The target is the addiction module toxin RelE from Planctomycetia.

Target sequence: MELDEFQDEWKELGLDIENDLWALQLMIMSGPKDSPVIPGTGGLRKIRFAPGRWKKGKSGAARICYVYFEEHWMVLLVTVYGKNEKDNLTEDEKAGIKQYIHMIEKFLSERDFR

Starting nanobody, numbered sequentially along the chain: QVQLVESGGGLVQAGGSLRLSCAASESLSGIAGPGWFRQAPGPEREFVATIRLRENGVYYRNSVKGRFTISRDNAKNTVYLQMNNMKPEDTAVYYCAAFGDGPEDVMVFYTYWGQGTQVTVSS

A model of the two together, with the target as the first chain:
């Protein structure tokens, strides 16, 4: 259920699952730890992303929230939103995201990859 | 875990050529986005080239288009970067990188990096 939320949010912003998601993945790989962890979230980081066709400045880019699980060599894409939707996560959102991250980390650890 | 091992780095004169290889420990069909990044002396690691195995698409940083060619050999699980007409600004540690799809029900992807190979272009 909540596992599909990122894809729906991504599509709502007009972003393509194939080419634009690929570009985001390449951007994150360039420096998965470059953005600081948002306090109160248990590991969430935020970056700005826009495909070249948007021709927008940083203020017009989508905000991507992700977690880098370094011990598992994994990136979890959590949520994405535009500037017009919100500027920052609320304390309730941060707490919910922290619980979600804990649940996913446990799920990944119990599956032992692959 | 996927392991990536680079080879082919070294010293070359400006205008010369080098070919980098990246051998993967598993089939390339299970790896999305094999490609190359580089890090010059300085703060930034930058994208160089990638090949999308599903659609045979190749993508390059603008400054290397026409000089570098990425290719693959699926039988050997190897991705190559042919670097021609090299310039001093191409000097960097070159990293093979890839990402893999995670479980279907989770928006997660794996990140894989090689140890890097030094490429030095002298005047």
């Amino acid at each position: 259920m909540e596992l599909d939320e990122f894809q729906d949010e991504w599509k709502e912003l007009g972003l393509d699952i194939e080419n634009d998601l690929w570009a985001l993945q390449l951007m994150i790989m360039s420096g998965p730890k470059d953005s600081p962890v948002i306090p109160g979230t248990g590991g969430l980081r935020k970056i700005r992303f826009a495909p070249g066709r948007w021709k927008k400045g940083k203020s017009g880019a989508a905000r991507i929230c992700y977690v880098y699980f370094e011990e598992h060599w994994m990136v979890l894409l959590v949520t994405v939103y535009g500037k017009n939707e919100k500027d920052n996560l609320t304390e309730d959102e941060k707490a919910g995201i922290k619980q979600y991250i804990h649940m996913i980390e446990k799920f990944l650890s119990e599956r032992d990859f692959r | 875990q996927v392991q990536l091992v680079e080879s082919g780095g070294g010293l070359v004169q400006a205008g010369g050529s080098l070919r980098l290889s990246c051998a993967a420990s598993e089939s390339l069909s299970g790896i999305a986005g094999p490609g190359w990044f580089r890090q010059a002396p300085g703060p930034e690691r930058e994208f160089v080239a990638t090949i999308r195995l599903r659609e045979n698409g190749v993508y390059y940083r603008n400054s290397v288009k026409g000089r570098f060619t990425i290719s693959r050999d699926n039988a050997k699980n190897t991705v190559y970067l042919q670097m021609n007409n090299m310039k001093p600004e191409d000097t960097a540690v070159y990293y093979c990188a890839a990402f893999g799809d995670g479980p279907e029900d989770v928006m997660v992807f794996y990140t894989y990096w090689g140890q890097g190979t030094q490429v030095t272009v002298s005047s």

All structures and outcomes here are computed predictions, not measurements, and real binding may differ.

Versus the starting sequence, the E26Y, V106L, F109M variant is probably the weaker binder. In the parent, CDR3 residue F109 packs against target Q25, I28, V75 and L77 and forms a backbone hydrogen bond with V75. Binder V106 touches target I104, while E26 in CDR1 has no steady contact. The variant cannot be placed confidently on the target. Replacing a well-packed ring with flexible methionine is a plausible cause, but the three mutations cannot be separated.

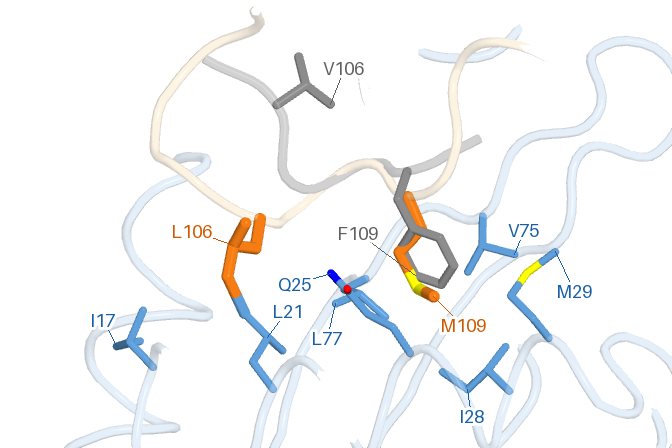
F109M and V106L near target L21, Q25, I28, V75 and L77, with old side chains gray, new ones orange and target residues blue. Here and below, any dashes link polar atoms that lie close in one sampled model; the discussion ignores those that don't recur across predictions.

R52V is predicted to be strongly unfavorable for binding. From CDR2, R52 hydrogen-bonds to target N19 and the backbone of E18, and lies against W22. Valine is short and has no side-chain donors, so it can replace neither bond, which may be why no reliable pose emerges.

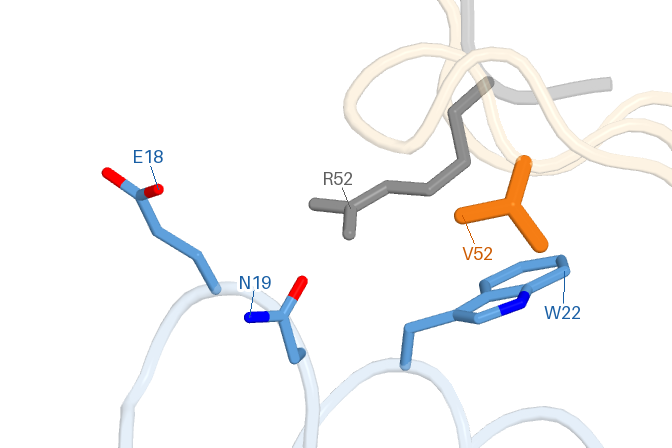
R52V beside target E18, N19 and W22.

The expected outcome of F99L for engagement of the target is a loss. F99 in CDR3 covers W22, Q25, L26 and M29 on one face of a target helix. With leucine, the binder's position becomes uncertain. Both side chains are hydrophobic, so this site probably needs the breadth of a ring as well.

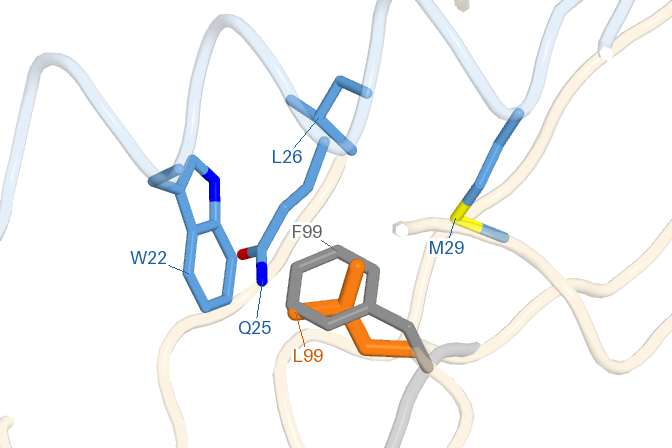
F99L, laid onto the parent's pose, with target W22, Q25, L26 and M29.

Once Y59F, A97N and F99Y are made, the binder is predicted to grip the target more tightly, and this design becomes the parent sequence. Y99 keeps a ring against target W22 and M29 and adds a hydrogen bond to W22, though it no longer packs on Q25 and L26. In CDR2, position 59 goes from grazing target N19 to resting on W22. N97, like the alanine before it, only brushes M29.

Elsewhere, binder F109 gains target M29 and binder Y112 gains target W73, while binder V108 loses target V75 and L76. Closer engagement of W22 may explain the gain, but no single mutation can take the credit.

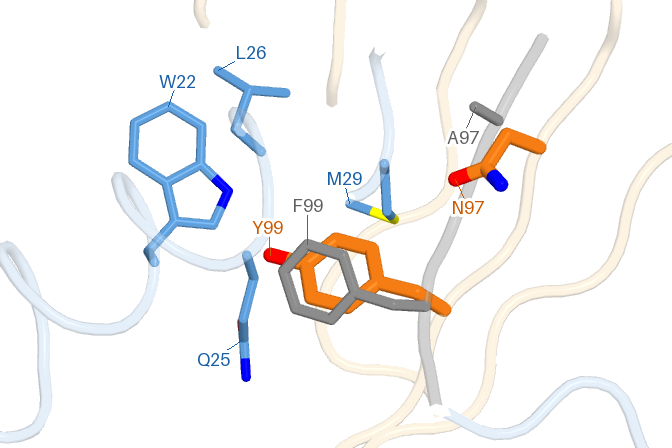
F99Y and A97N near target W22, Q25, L26 and M29.

For Y110R, the predicted effect on binding is strongly unfavorable. Y110 in CDR3 lies against M74, on a target strand, and the arginine variant finds no dependable pose. A flexible, charged side chain is probably a poor substitute for a flat ring against methionine.

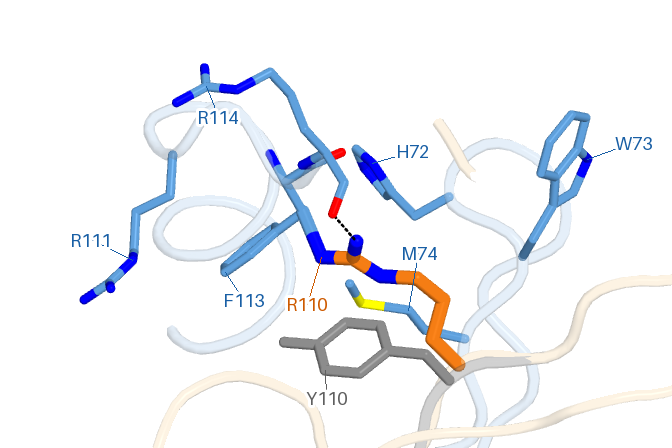
Y110R with target H72, W73, M74, R111, F113 and R114.

Judged against the parent sequence, the Y110V, Y112N variant's modelled hold on the target is much looser. These two CDR3 tyrosines cover target M74 and W73, respectively. Both replacements are smaller and nonaromatic, and the model cannot settle on a complex. Lost packing along the strand is a likely reason, though each mutation's share is unknown.

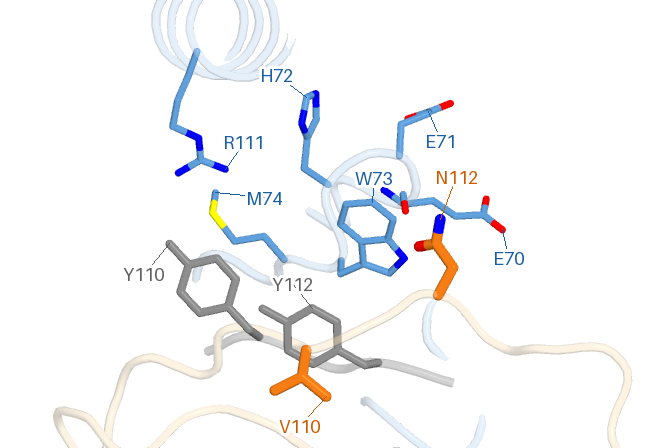
Y110V and Y112N, laid onto the parent's pose, near target H72, W73, M74 and R111.

Versus the parent sequence, the Y99L, F109L, T111R variant is probably the weaker binder. L99 touches only target Q25, giving up the hydrogen bond to W22 and the packing on W22 and M29. L109 keeps the contacts of phenylalanine except M29. Binder T111 packs on target M29 and forms a backbone hydrogen bond with W73, whereas its arginine replacement merely grazes M74.

The pose shifts, and binder Y112 leaves target W73. New framework contacts, including a salt bridge from binder E44 to target K33, apparently do not make up for what CDR3 loses.

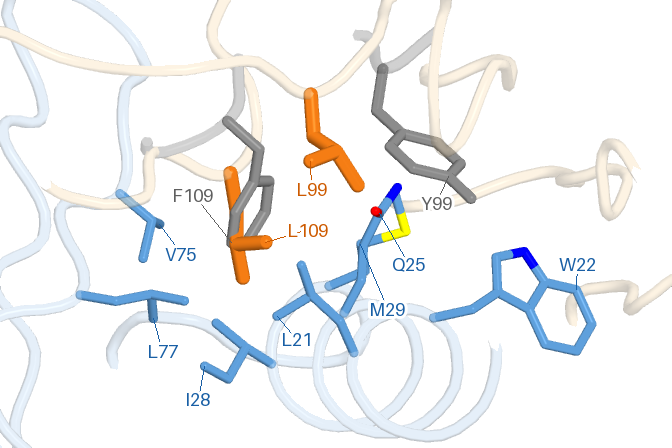
F109L and Y99L near target W22, Q25, I28, M29, V75 and L77.

T111S is expected to be highly unfavorable for binding, and the variant has no trustworthy pose. Serine retains the backbone groups that bond to target W73 but lacks threonine's methyl group. That methyl may supply packing against target M29. Threonine's branched shape also favors an extended backbone, which may help CDR3 pair with the target strand.

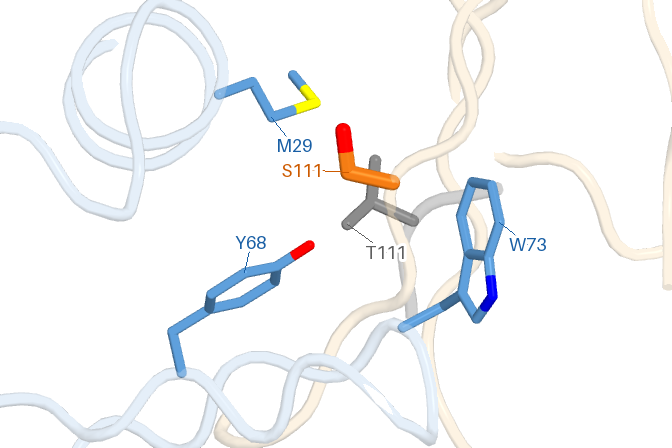
T111S with target M29, Y68 and W73.

The computed outcome of Y112A for engagement of the target is a large loss. Alanine removes the ring that rests on target W73, and the binder can no longer be placed with confidence. Because the mutation comes alone, it shows that this tyrosine matters to the prediction, probably through its broad contact with the tryptophan.

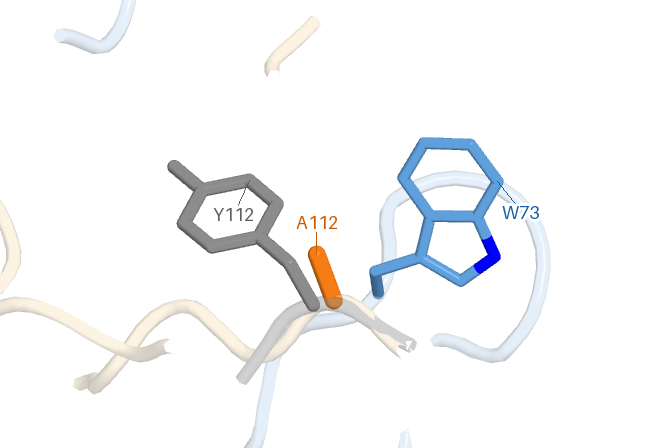
Y112A beside target W73.

Once F109Y, Y110F and Y112K are made, the binder is predicted to grip the target far more loosely. F109Y brings a hydroxyl into the mostly hydrophobic site around target I28, M29, V75 and L77. Y110F removes a hydroxyl near target M74, and Y112K replaces the ring on target W73 with a charged chain. No clear pose results. Given Y112A, the lysine could be enough, so this says little about the two subtler swaps.

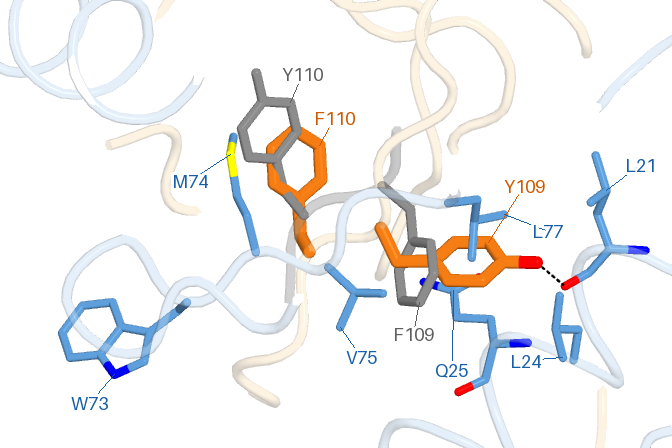
F109Y and Y110F near target Q25, W73, M74, V75 and L77.

For Y110E, the modelled effect on binding is sharply unfavorable. The ring on target M74 is removed, and the pose is again unresolved. Since arginine and glutamate each do badly here, the sign of the charge is unlikely to be the main issue. The site seems to prefer an uncharged ring.

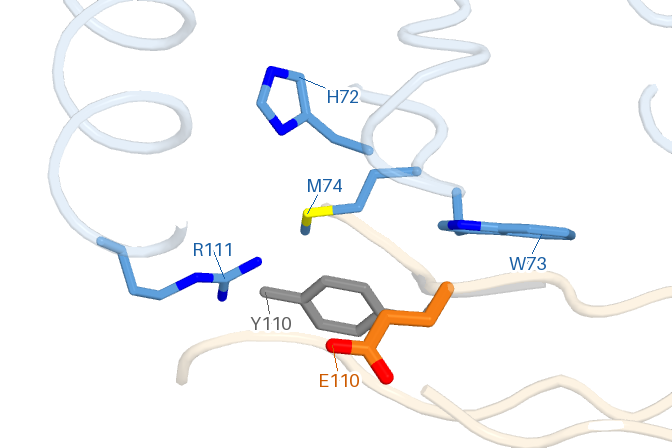
Y110E with target H72, W73, M74 and R111.

Judged against the parent sequence, the G33S variant's predicted hold on the target is firmer, and the mutation is carried forward. Neither glycine nor serine makes steady target contact at this CDR1 position. Binder T50 even loses target W22, and binder F109 loses target L77, so the contacts do not explain the gain. Serine may restrict the loop's flexibility, but that is conjecture.

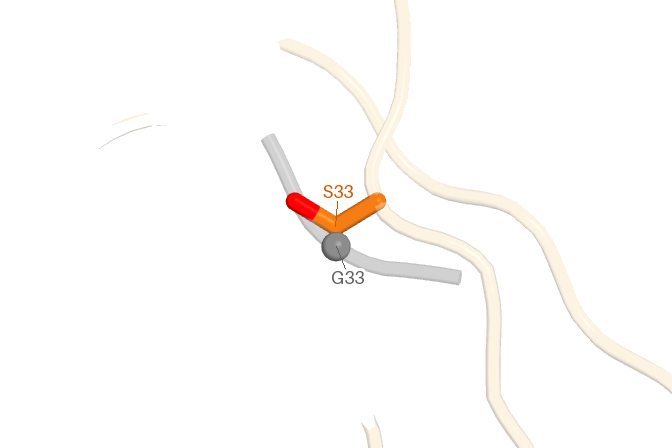
G33S, with no target residue close enough to be drawn.

Versus the parent sequence, now carrying S33, the F59Y, V106F variant is probably the stronger binder, and it becomes the new parent. Position 59 returns to its original tyrosine and still packs on target W22, so either ring can make that contact. In CDR3, V106 touches target Q7 and L21 in the parent, whereas F106 only skims L77. These contacts offer no clear explanation, and the effects of the two mutations remain unseparated.

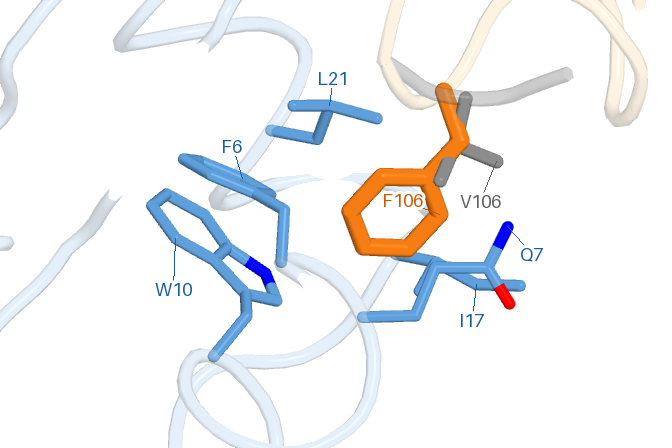
V106F near target F6, Q7, W10, I17 and L21.

Together, Y99L, V108L and Y110R are predicted to be very unfavorable for binding. L99 loses the hydrogen bond to target W22 and only brushes W22, Q25 and M29. Binder L108 keeps target M74 and adds L76. R110 also keeps M74, but where tyrosine hydrogen-bonds to target R111, it puts one positive charge near another.

Binder Y112 loses target W73, and framework R45 loses its backbone bond to target S30. New contacts, such as a hydrogen bond from binder S33 to target W22, do not appear to compensate. The result fits the earlier losses at 99 and 110 and leaves the worth of V108L open.

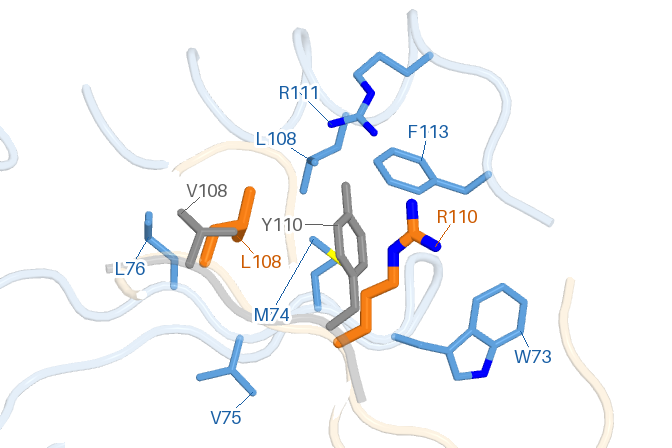
V108L and Y110R near target M74, V75, L76, R111 and F113.

The expected outcome of N97M with Y112D for engagement of the target is a large loss. Binder N97 has only a glancing contact with target M29, while Y112 covers target W73. The variant has no well-defined pose. As with alanine, asparagine and lysine at 112, the ring is gone, which could account for the result whatever methionine does at 97.

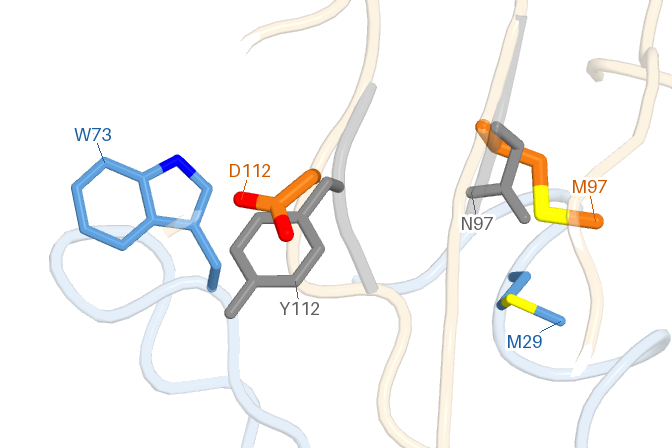
Y112D and N97M, laid onto the parent's pose, with target M29 and W73.

Once G100R is made, the binder is expected to grip the target much more loosely. Neither residue at this CDR3 position makes steady contact, but neighboring Y99 gives up its packing and hydrogen bond with target W22 and engages Q25 instead. Binder R45 also loses its backbone bond to target S30. Glycine may allow a loop shape that keeps Y99 on the tryptophan.

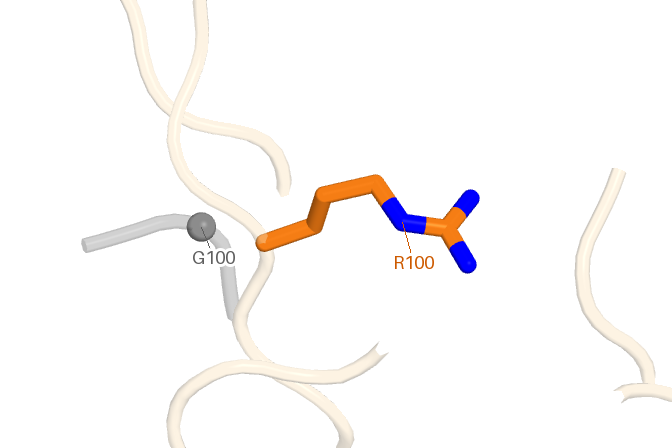
G100R, with no target residue near enough to be shown.

For R54E with Y59L, the predicted effect on binding is strongly unfavorable. In CDR2, R54 rests against target E18, while E54 has no steady contact, perhaps because the two glutamates repel. L59 still packs on target W22. Binder R45 loses its backbone bond to target S30 and binder Y112 loses target W73, despite gains such as binder T50 on target L26. The charge reversal is a reasonable suspect, but it is not tested alone.

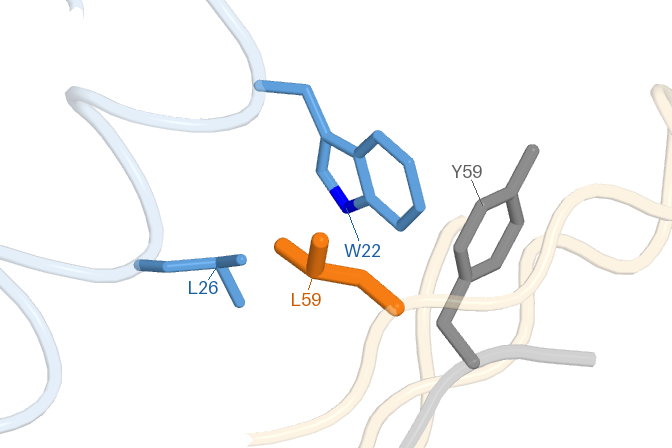
Y59L beside target W22 and L26.

The best design overall is the one produced by F59Y and V106F. It differs from the start by G33S, A97N, F99Y and V106F and is predicted to bind far better, with moderate confidence in its interface.

Its sequence is: QVQLVESGGGLVQAGGSLRLSCAASESLSGIASPGWFRQAPGPEREFVATIRLRENGVYYRNSVKGRFTISRDNAKNTVYLQMNNMKPEDTAVYYCNAYGDGPEDFMVFYTYWGQGTQVTVSS

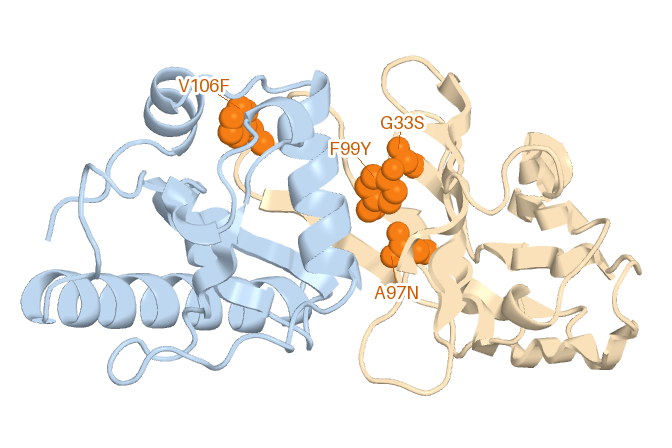
The final complex, with the target pale blue, the binder pale orange and side chains that differ from the start as orange spheres.

The predictions favor a binder that engages both a helix and a strand of this target. Along the strand, binder M107, F109 and T111 form backbone hydrogen bonds with target L77, V75 and W73. Their side chains supply packing, with M107 on target F6, F109 on Q25, M29 and V75, and T111 on M29. The favored pattern has a large hydrophobic residue at 109, threonine at 111, and tyrosines at 110 and 112 to cover target M74 and W73. Y110 also hydrogen-bonds to target R111.

On the helix, the predictions favor aromatic rings at binder positions 59 and 99 around target W22, with tyrosine at 99 adding a hydrogen bond. Arginine suits 52, where it bonds to target E18 and N19, and probably 54 beside E18. Framework F37, F47 and W113 cover target L26, M29 and S30, and R45 bonds to S30, although these positions are never varied. Away from direct contact, serine is favored at 33 and glycine at 100.

The changes the predictions disfavor are leucine at 99, either charge at 110, loss of the ring at 112, shortening R52 or T111, and arginine at 100.